# Fitting a minibinder to a Bacteroidota Ryr domain-containing protein

A phenylalanine near the target's C terminus offered a broad aromatic face for the binder's helix to gather around. The target was a ryanodine receptor Ryr domain-containing protein from Bacteroidota, possibly just one domain of it.

Target: MLNPEETEAQFEQRWWELMNQMRERFGKKPDLNALLLLIGVQELGQGAGPFTKEQKQDLMHIATCRLFSLSGYYEQEFVDEDGWPHYKLIRPVPFSNLKEQERMLKWHMLEYFDAFLREEE

Starting 80-residue minibinder: SLTLLDAIIRIMLEIARRVLEARGAPEDKPVAIALQDDDDGEIMYIVVRLDDGTVVKLAPGEDLEDMAVLNLSDDPNVPQ

The predicted pose of the binder on its target:
């Protein structure tokens, strides 16, 4: 869940710290699409590739839906026979431009990773 | 306590273990994790090298030649 008391400056600091840690550990910062793909593969839960170009696009879409489902904009509707989750839109995501969409994705990614740690315990 | 970086690394390793299981090699262990740009520089890939030399790619564009490599055997953030 997004922290309603977090200022935009505090969020930006958390994101930059994570990206700097990624750069120190891996030699470069991941772009947003790499993180979306990682999350999509994790959410698929079965199968591990190789994935076609179309499947990778589908995985990034799955990641986006999963991330926005943390705030109730999407809900998982079913998982098909091949193990692929399918989402339905519950209400419109409130961004008015690509910059806002990017910020919302990053915010939900931080929550997703934090929730992953809680579920591991 | 665990950090957000730890979460990302554990997700990468969990995916690598699923690849190993699917390939019938559950006893193999990941030894490196790297990030790689695709040929167009538009998508970064997360790539895991296994102890048998096998490479697992999690995104389009599958080249390891210039990647940063993490030695997983000594990293305290990576479960053994």
């Amino acid at each position: 869940m997004l922290n309603p008391e977090e200022t935009e400056a505090q969020f930006e600091q958390r994101w930059w710290e994570l990206m700097n840690q990624m750069r120190e550990r891996f030699g470069k910062k991941p772009d947003l699409n790499a993180l979306l793909l990682l999350i999509g593969v994790q959410e698929l839960g079965q199968g591990a590739g190789p994935f076609t170009k179309e499947q990778k696009q589908d995985l990034m879409h799955i990641a986006t839906c999963r991330l926005f489902s943390l705030s109730g904009y999407y809900e998982q509707e079913f998982v098909d026979e091949d193990g692929w989750p399918h989402y339905k839109l519950i209400r419109p995501v409130p961004f008015s431009n690509l910059k806002e969409q990017e910020r919302m994705l990053k915010w939900h990614m931080l929550e997703y990773f934090d929730a992953f740690l809680r579920e591991e315990e | 306590s665990l950090t957000l970086l730890d979460a990302i690394i554990r997700i990468m390793l969990e995916i690598a273990r699923r690849v190993l299981e699917a390939r019938g090699a559950p006893e193999d262990k990941p030894v490196a994790i790297a990030l790689q740009d695709d040929d167009d520089g538009e998508i970064m890939y997360i790539v895991v090298r296994l102890d048998d030399g096998t490479v697992v790619k999690l995104a389009p564009g599958e080249d390891l030649e210039d990647m940063a490599v993490l030695n997983l055997s000594d990293d305290p953030n990576v479960p053994q």

That phenylalanine, F113, met binder L4, A7, I8 and I11, while the binder's strands reached target R25, F26 and P30. All structures and outcomes here were computed, not measured. Each round modified the baseline, the best design up to that point.

## Round 1: A7Y, P60Y

Introduced together, A to Y at position 7 and P to Y at position 60 were a large predicted setback for binding. No reliable pose emerged. A7 had nestled against target F113 and L117, where tyrosine may not fit, though losing the loop proline could also have mattered.

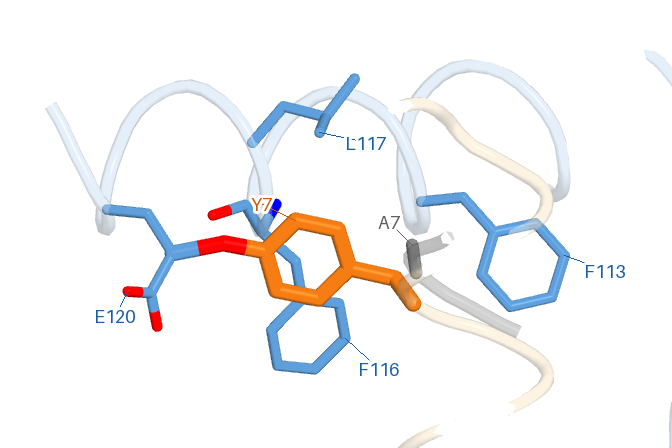
Position 7, with the old alanine gray, the new tyrosine orange, and target F113, F116 and L117 blue. Here and below, any dashes link polar atoms that lie close in one sampled model; a bond that most other predictions lack is treated as absent in the text.

## Round 2: R18Q, M44R

Introducing R to Q at position 18 and M to R at position 44 lowered predicted binding. Glutamine stayed against target G45 and hydrogen-bonded to the G47 backbone. Arginine lost methionine's packing on target P30 and A34, a nonpolar patch probably ill-suited to charge.

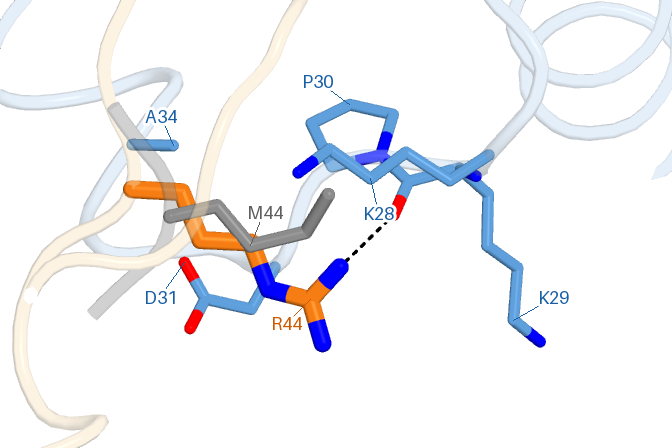
M to R at position 44, near target P30, D31 and A34.

## Round 3: R10L, L13E

The computed effect of R to L at position 10 with L to E at position 13 was favorable, and both entered the baseline. Leucine, like arginine, lay against target F116, plausibly suiting the ring better. Position 13 had no lasting contact either way. The pose also shifted, leaving the credit unresolved.

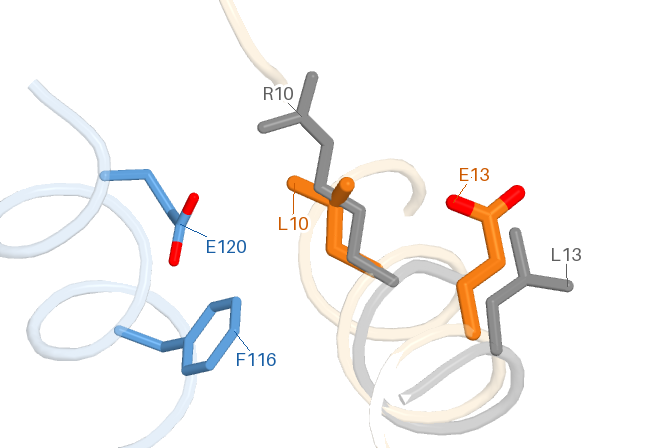
The replacements at positions 10 and 13, with target F116 and E120.

## Round 4: I9M, D63S

In this binder, I to M at position 9 and D to S at position 63 were a predicted improvement, and both were kept. The longer methionine retained target F26 and reached R25, while serine gave up faint contacts with target K53 and K56. In the shifted pose, binder R18 gained a hydrogen bond to the target's V41 backbone. Neither replacement was tested alone.

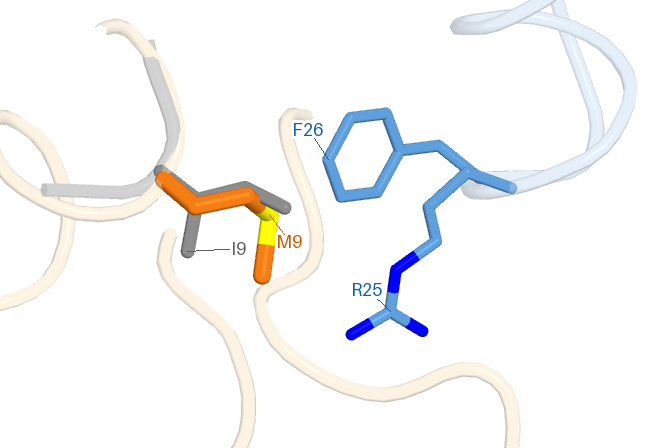
I to M at position 9, beside target R25 and F26.

## Round 5: R18H, I33Y

Introducing R to H at position 18 and I to Y at position 33 sharply lowered modelled binding. Arginine had hydrogen-bonded to the backbone of target V41, G45 and G47; histidine, probably too short, only grazed that loop. Position 33 remained marginal.

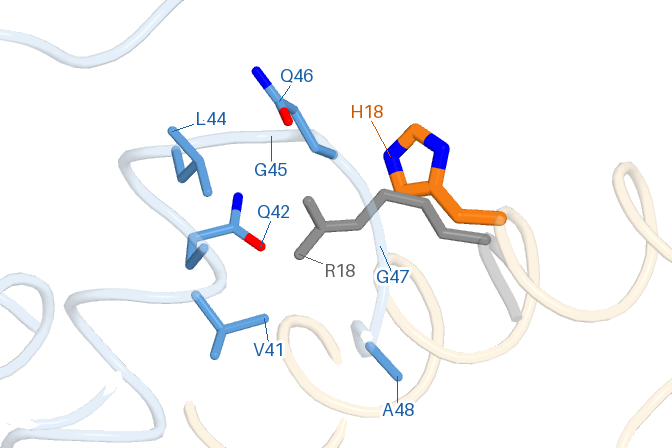
R to H at position 18, near target V41, G45 and G47.

## Round 6: I43L, M67R

The predicted effect of I to L at position 43 with M to R at position 67 was strongly unfavorable. Neither position engaged the target firmly before or after, so local contacts explained little. The pose moved, costing binder R18 its bond to target G47.

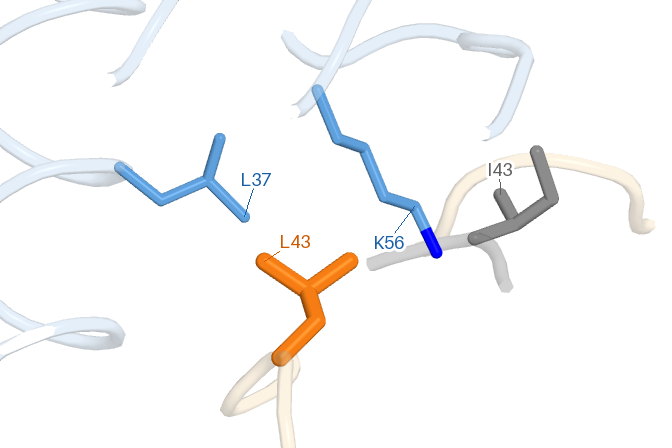
I to L at position 43, near target L37 and K56, with the old binder superposed.

## Round 7: L2E, E42K

Together, L to E at position 2 and E to K at position 42 were a large computed setback. Position 2 traded hydrophobic contact with target L117 for likely repulsion from E121. Position 42 lost its backbone hydrogen bond with target K53.

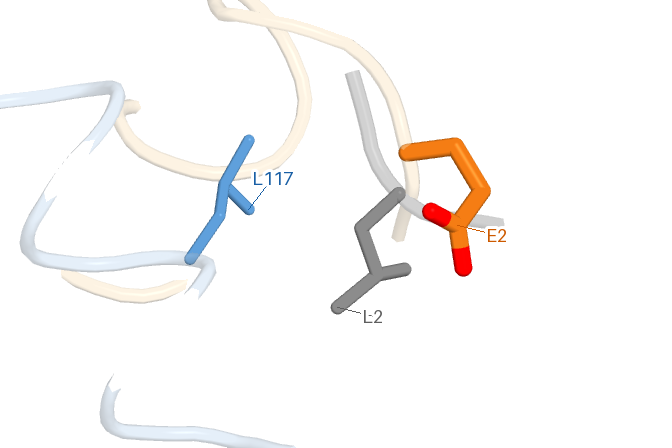
L to E at position 2, beside target L117.

## Round 8: L35M

Introducing L to M at position 35 greatly reduced predicted binding. This strand residue switched from target L37 to F26, and binder D37 lost its salt bridge to target K56. The flexible methionine seemingly favored a poorer pose.

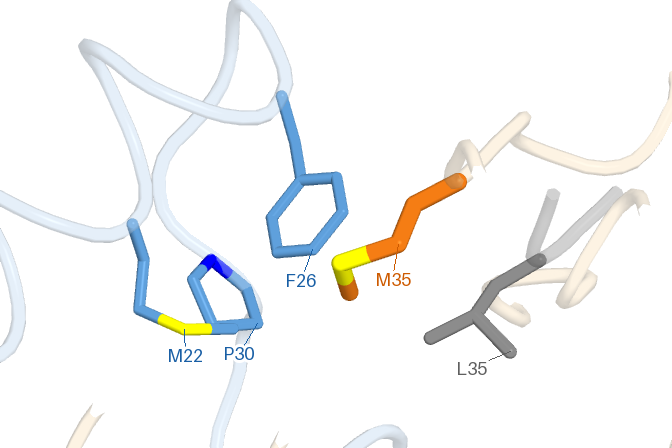
L to M at position 35, near target M22, F26 and P30, with the old binder superposed.

## Round 9: R18M

The modelled effect of R to M at position 18 was strongly unfavorable. Methionine rested on target G45 and G47 but made none of arginine's backbone hydrogen bonds. This lone replacement suggested that the loop needed hydrogen-bond donors as well as reach.

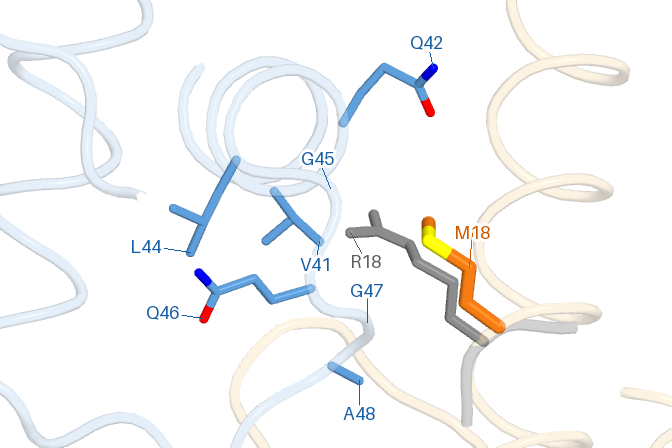
R to M at position 18, near target V41, G45 and G47.

## Round 10: A7K, D66E

Placed in the baseline, A to K at position 7 and D to E at position 66 were a major predicted setback. Lysine gained hydrogen bonds and a salt bridge to target D114 but abandoned F113 and L117. Binder L10 came off target F116, as though the helix had been levered aside. Position 66 stayed clear of the target.

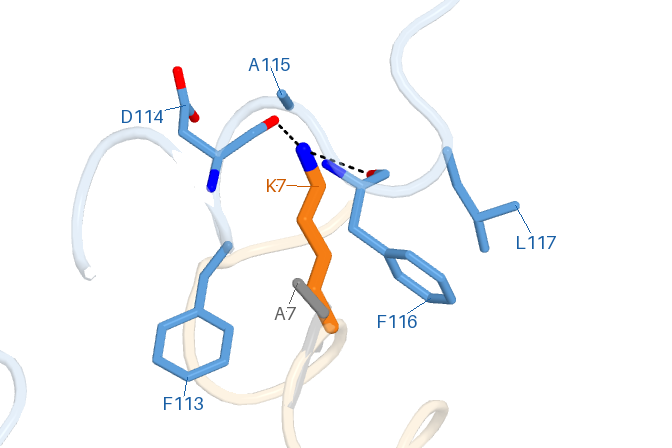
A to K at position 7, among target F113, D114, F116 and L117.

## Round 11: L5Y, A7K

Introducing L to Y at position 5 and A to K at position 7 steeply lowered computed binding. Tyrosine firmed up leucine's glancing contacts with target Q21, M22 and R25. Lysine again reached target D114, and binder L10 again lost target F116, which cast suspicion on lysine without isolating it.

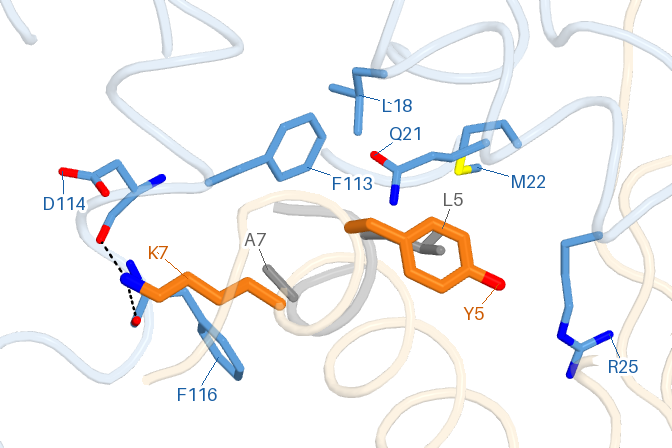
The replacements at positions 5 and 7, with target Q21, M22, R25 and D114.

## Round 12: E14Q, G41M

The predicted effect of E to Q at position 14 with G to M at position 41 was very unfavorable. Glutamine kept the hydrogen bond to target Q42 and turned a like-charge encounter with E120 into another, so its contacts did not explain the loss. Replacing the strand glycine may have strained the binder's backbone.

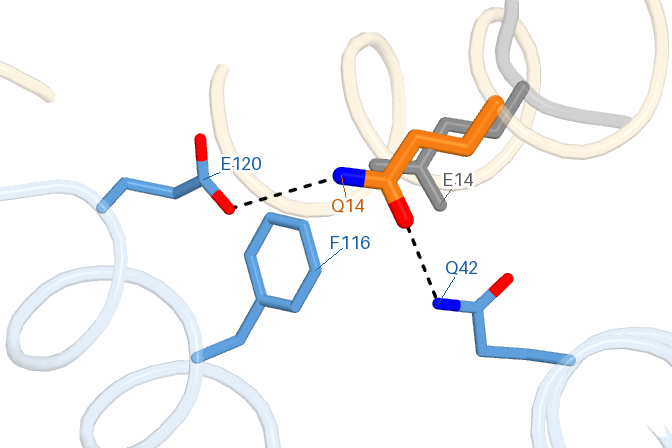
E to Q at position 14, with target Q42, F116 and E120.

## Round 13: L5V

On its own, L to V at position 5 was a large modelled setback. Valine actually engaged target Q21 and M22 more firmly, but the pose shifted and binder L35 left target L37. Valine's weaker helix preference may have contributed.

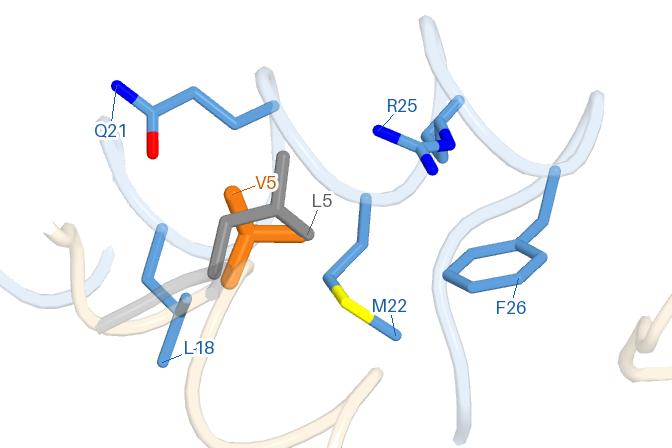
L to V at position 5, beside target Q21 and M22.

## Round 14: L72Y

Introducing L to Y at position 72 cut predicted binding sharply. The loop leucine had no stable partner, and tyrosine merely brushed target Y74. The damage looked indirect, with binder I15 losing target Q42 and R18 losing its bond to target V41.

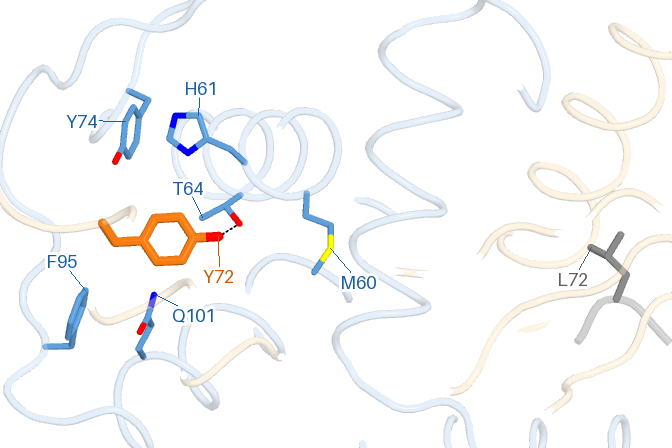
L to Y at position 72, near target Y74 and F95, with the old binder superposed.

## Round 15: L70I

The computed effect of L to I at position 70 was strongly unfavorable. Losing a faint touch on target F26 hardly explained that, although binder R18 again lost its bond to target V41 as the pose moved.

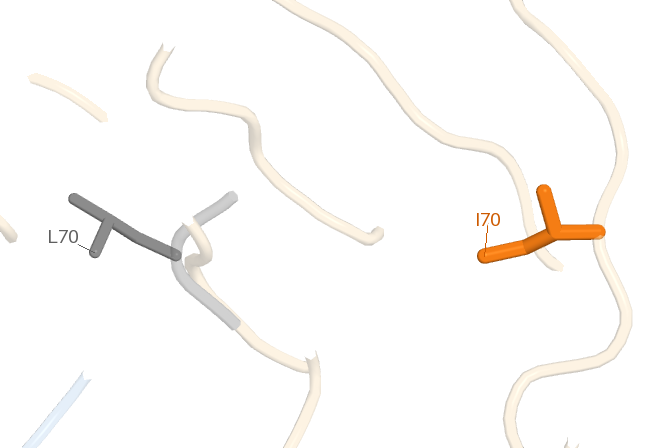
L to I at position 70, with the old binder superposed and no target residue nearby.

## Round 16: V56T

Introduced alone, V to T at position 56 was a large predicted improvement and joined the baseline. Valine had made no consistent contact, and the similarly shaped but polar threonine only skimmed target F26. The gain probably came from the altered pose, which brought binder L5, E14 and L35 against target M22, F116 and A34, respectively. Why a hydroxyl prompted this was unclear.

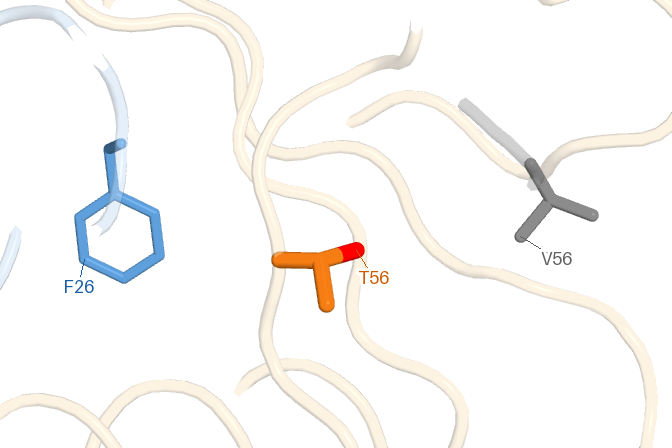
V to T at position 56, near target F26, with the old binder superposed.

## Round 17: L4M, E42K

Introducing L to M at position 4 and E to K at position 42 greatly lowered predicted binding. Methionine kept target L18 and F113, exchanging D114 for L110. Position 42 still grazed target K28, now with a like charge, perhaps explaining why binder D37 lost its salt bridge there.

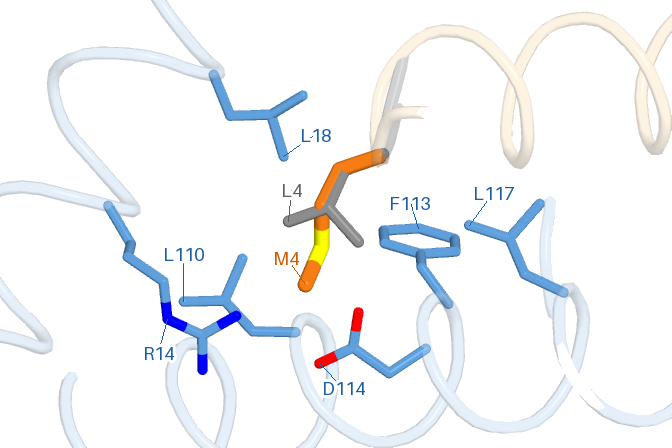
L to M at position 4, among target L18, L110, F113 and D114.

## What this target wanted

The best design came from round 16. It carried M9, L10, E13, T56 and S63, had a confidently modelled interface, and was predicted to bind far better than the start.

Final sequence: SLTLLDAIMLIMEEIARRVLEARGAPEDKPVAIALQDDDDGEIMYIVVRLDDGTVTKLAPGESLEDMAVLNLSDDPNVPQ

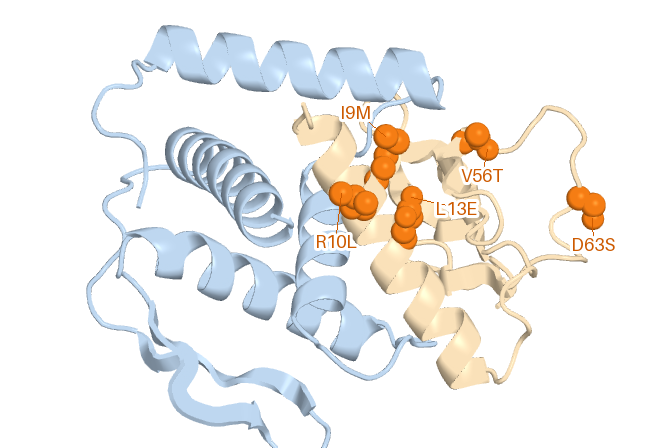
The final complex, with the target pale blue, the binder pale orange and the replaced side chains as orange spheres.

The predictions favored a hydrophobic helix face. Binder L4, I8 and I11 surrounded target F113, with a small alanine at position 7. Leucines at positions 2, 5 and 10 covered target L117, M22 and F116, while binder M9 reached target F26, and M12 and I15 met target L38.

Polar anchors flanked this face. Arginine at position 18 hydrogen-bonded to the target backbone around G45, and every design lacking it fared worse. Binder D37, D38 and D39 paired with target K28, K29 and R23. Elsewhere the models favored threonine at position 56 and leucines at 35, 70 and 72, with those leucines finishing against target L38 or F51.

The predictions argued against bulk at position 7, charge at the nonpolar positions 2 and 44, and lysine at 42, though that evidence came only from paired replacements. Even conservative changes at the interface edge could reposition the binder, so a new local contact was no guarantee of better predicted binding.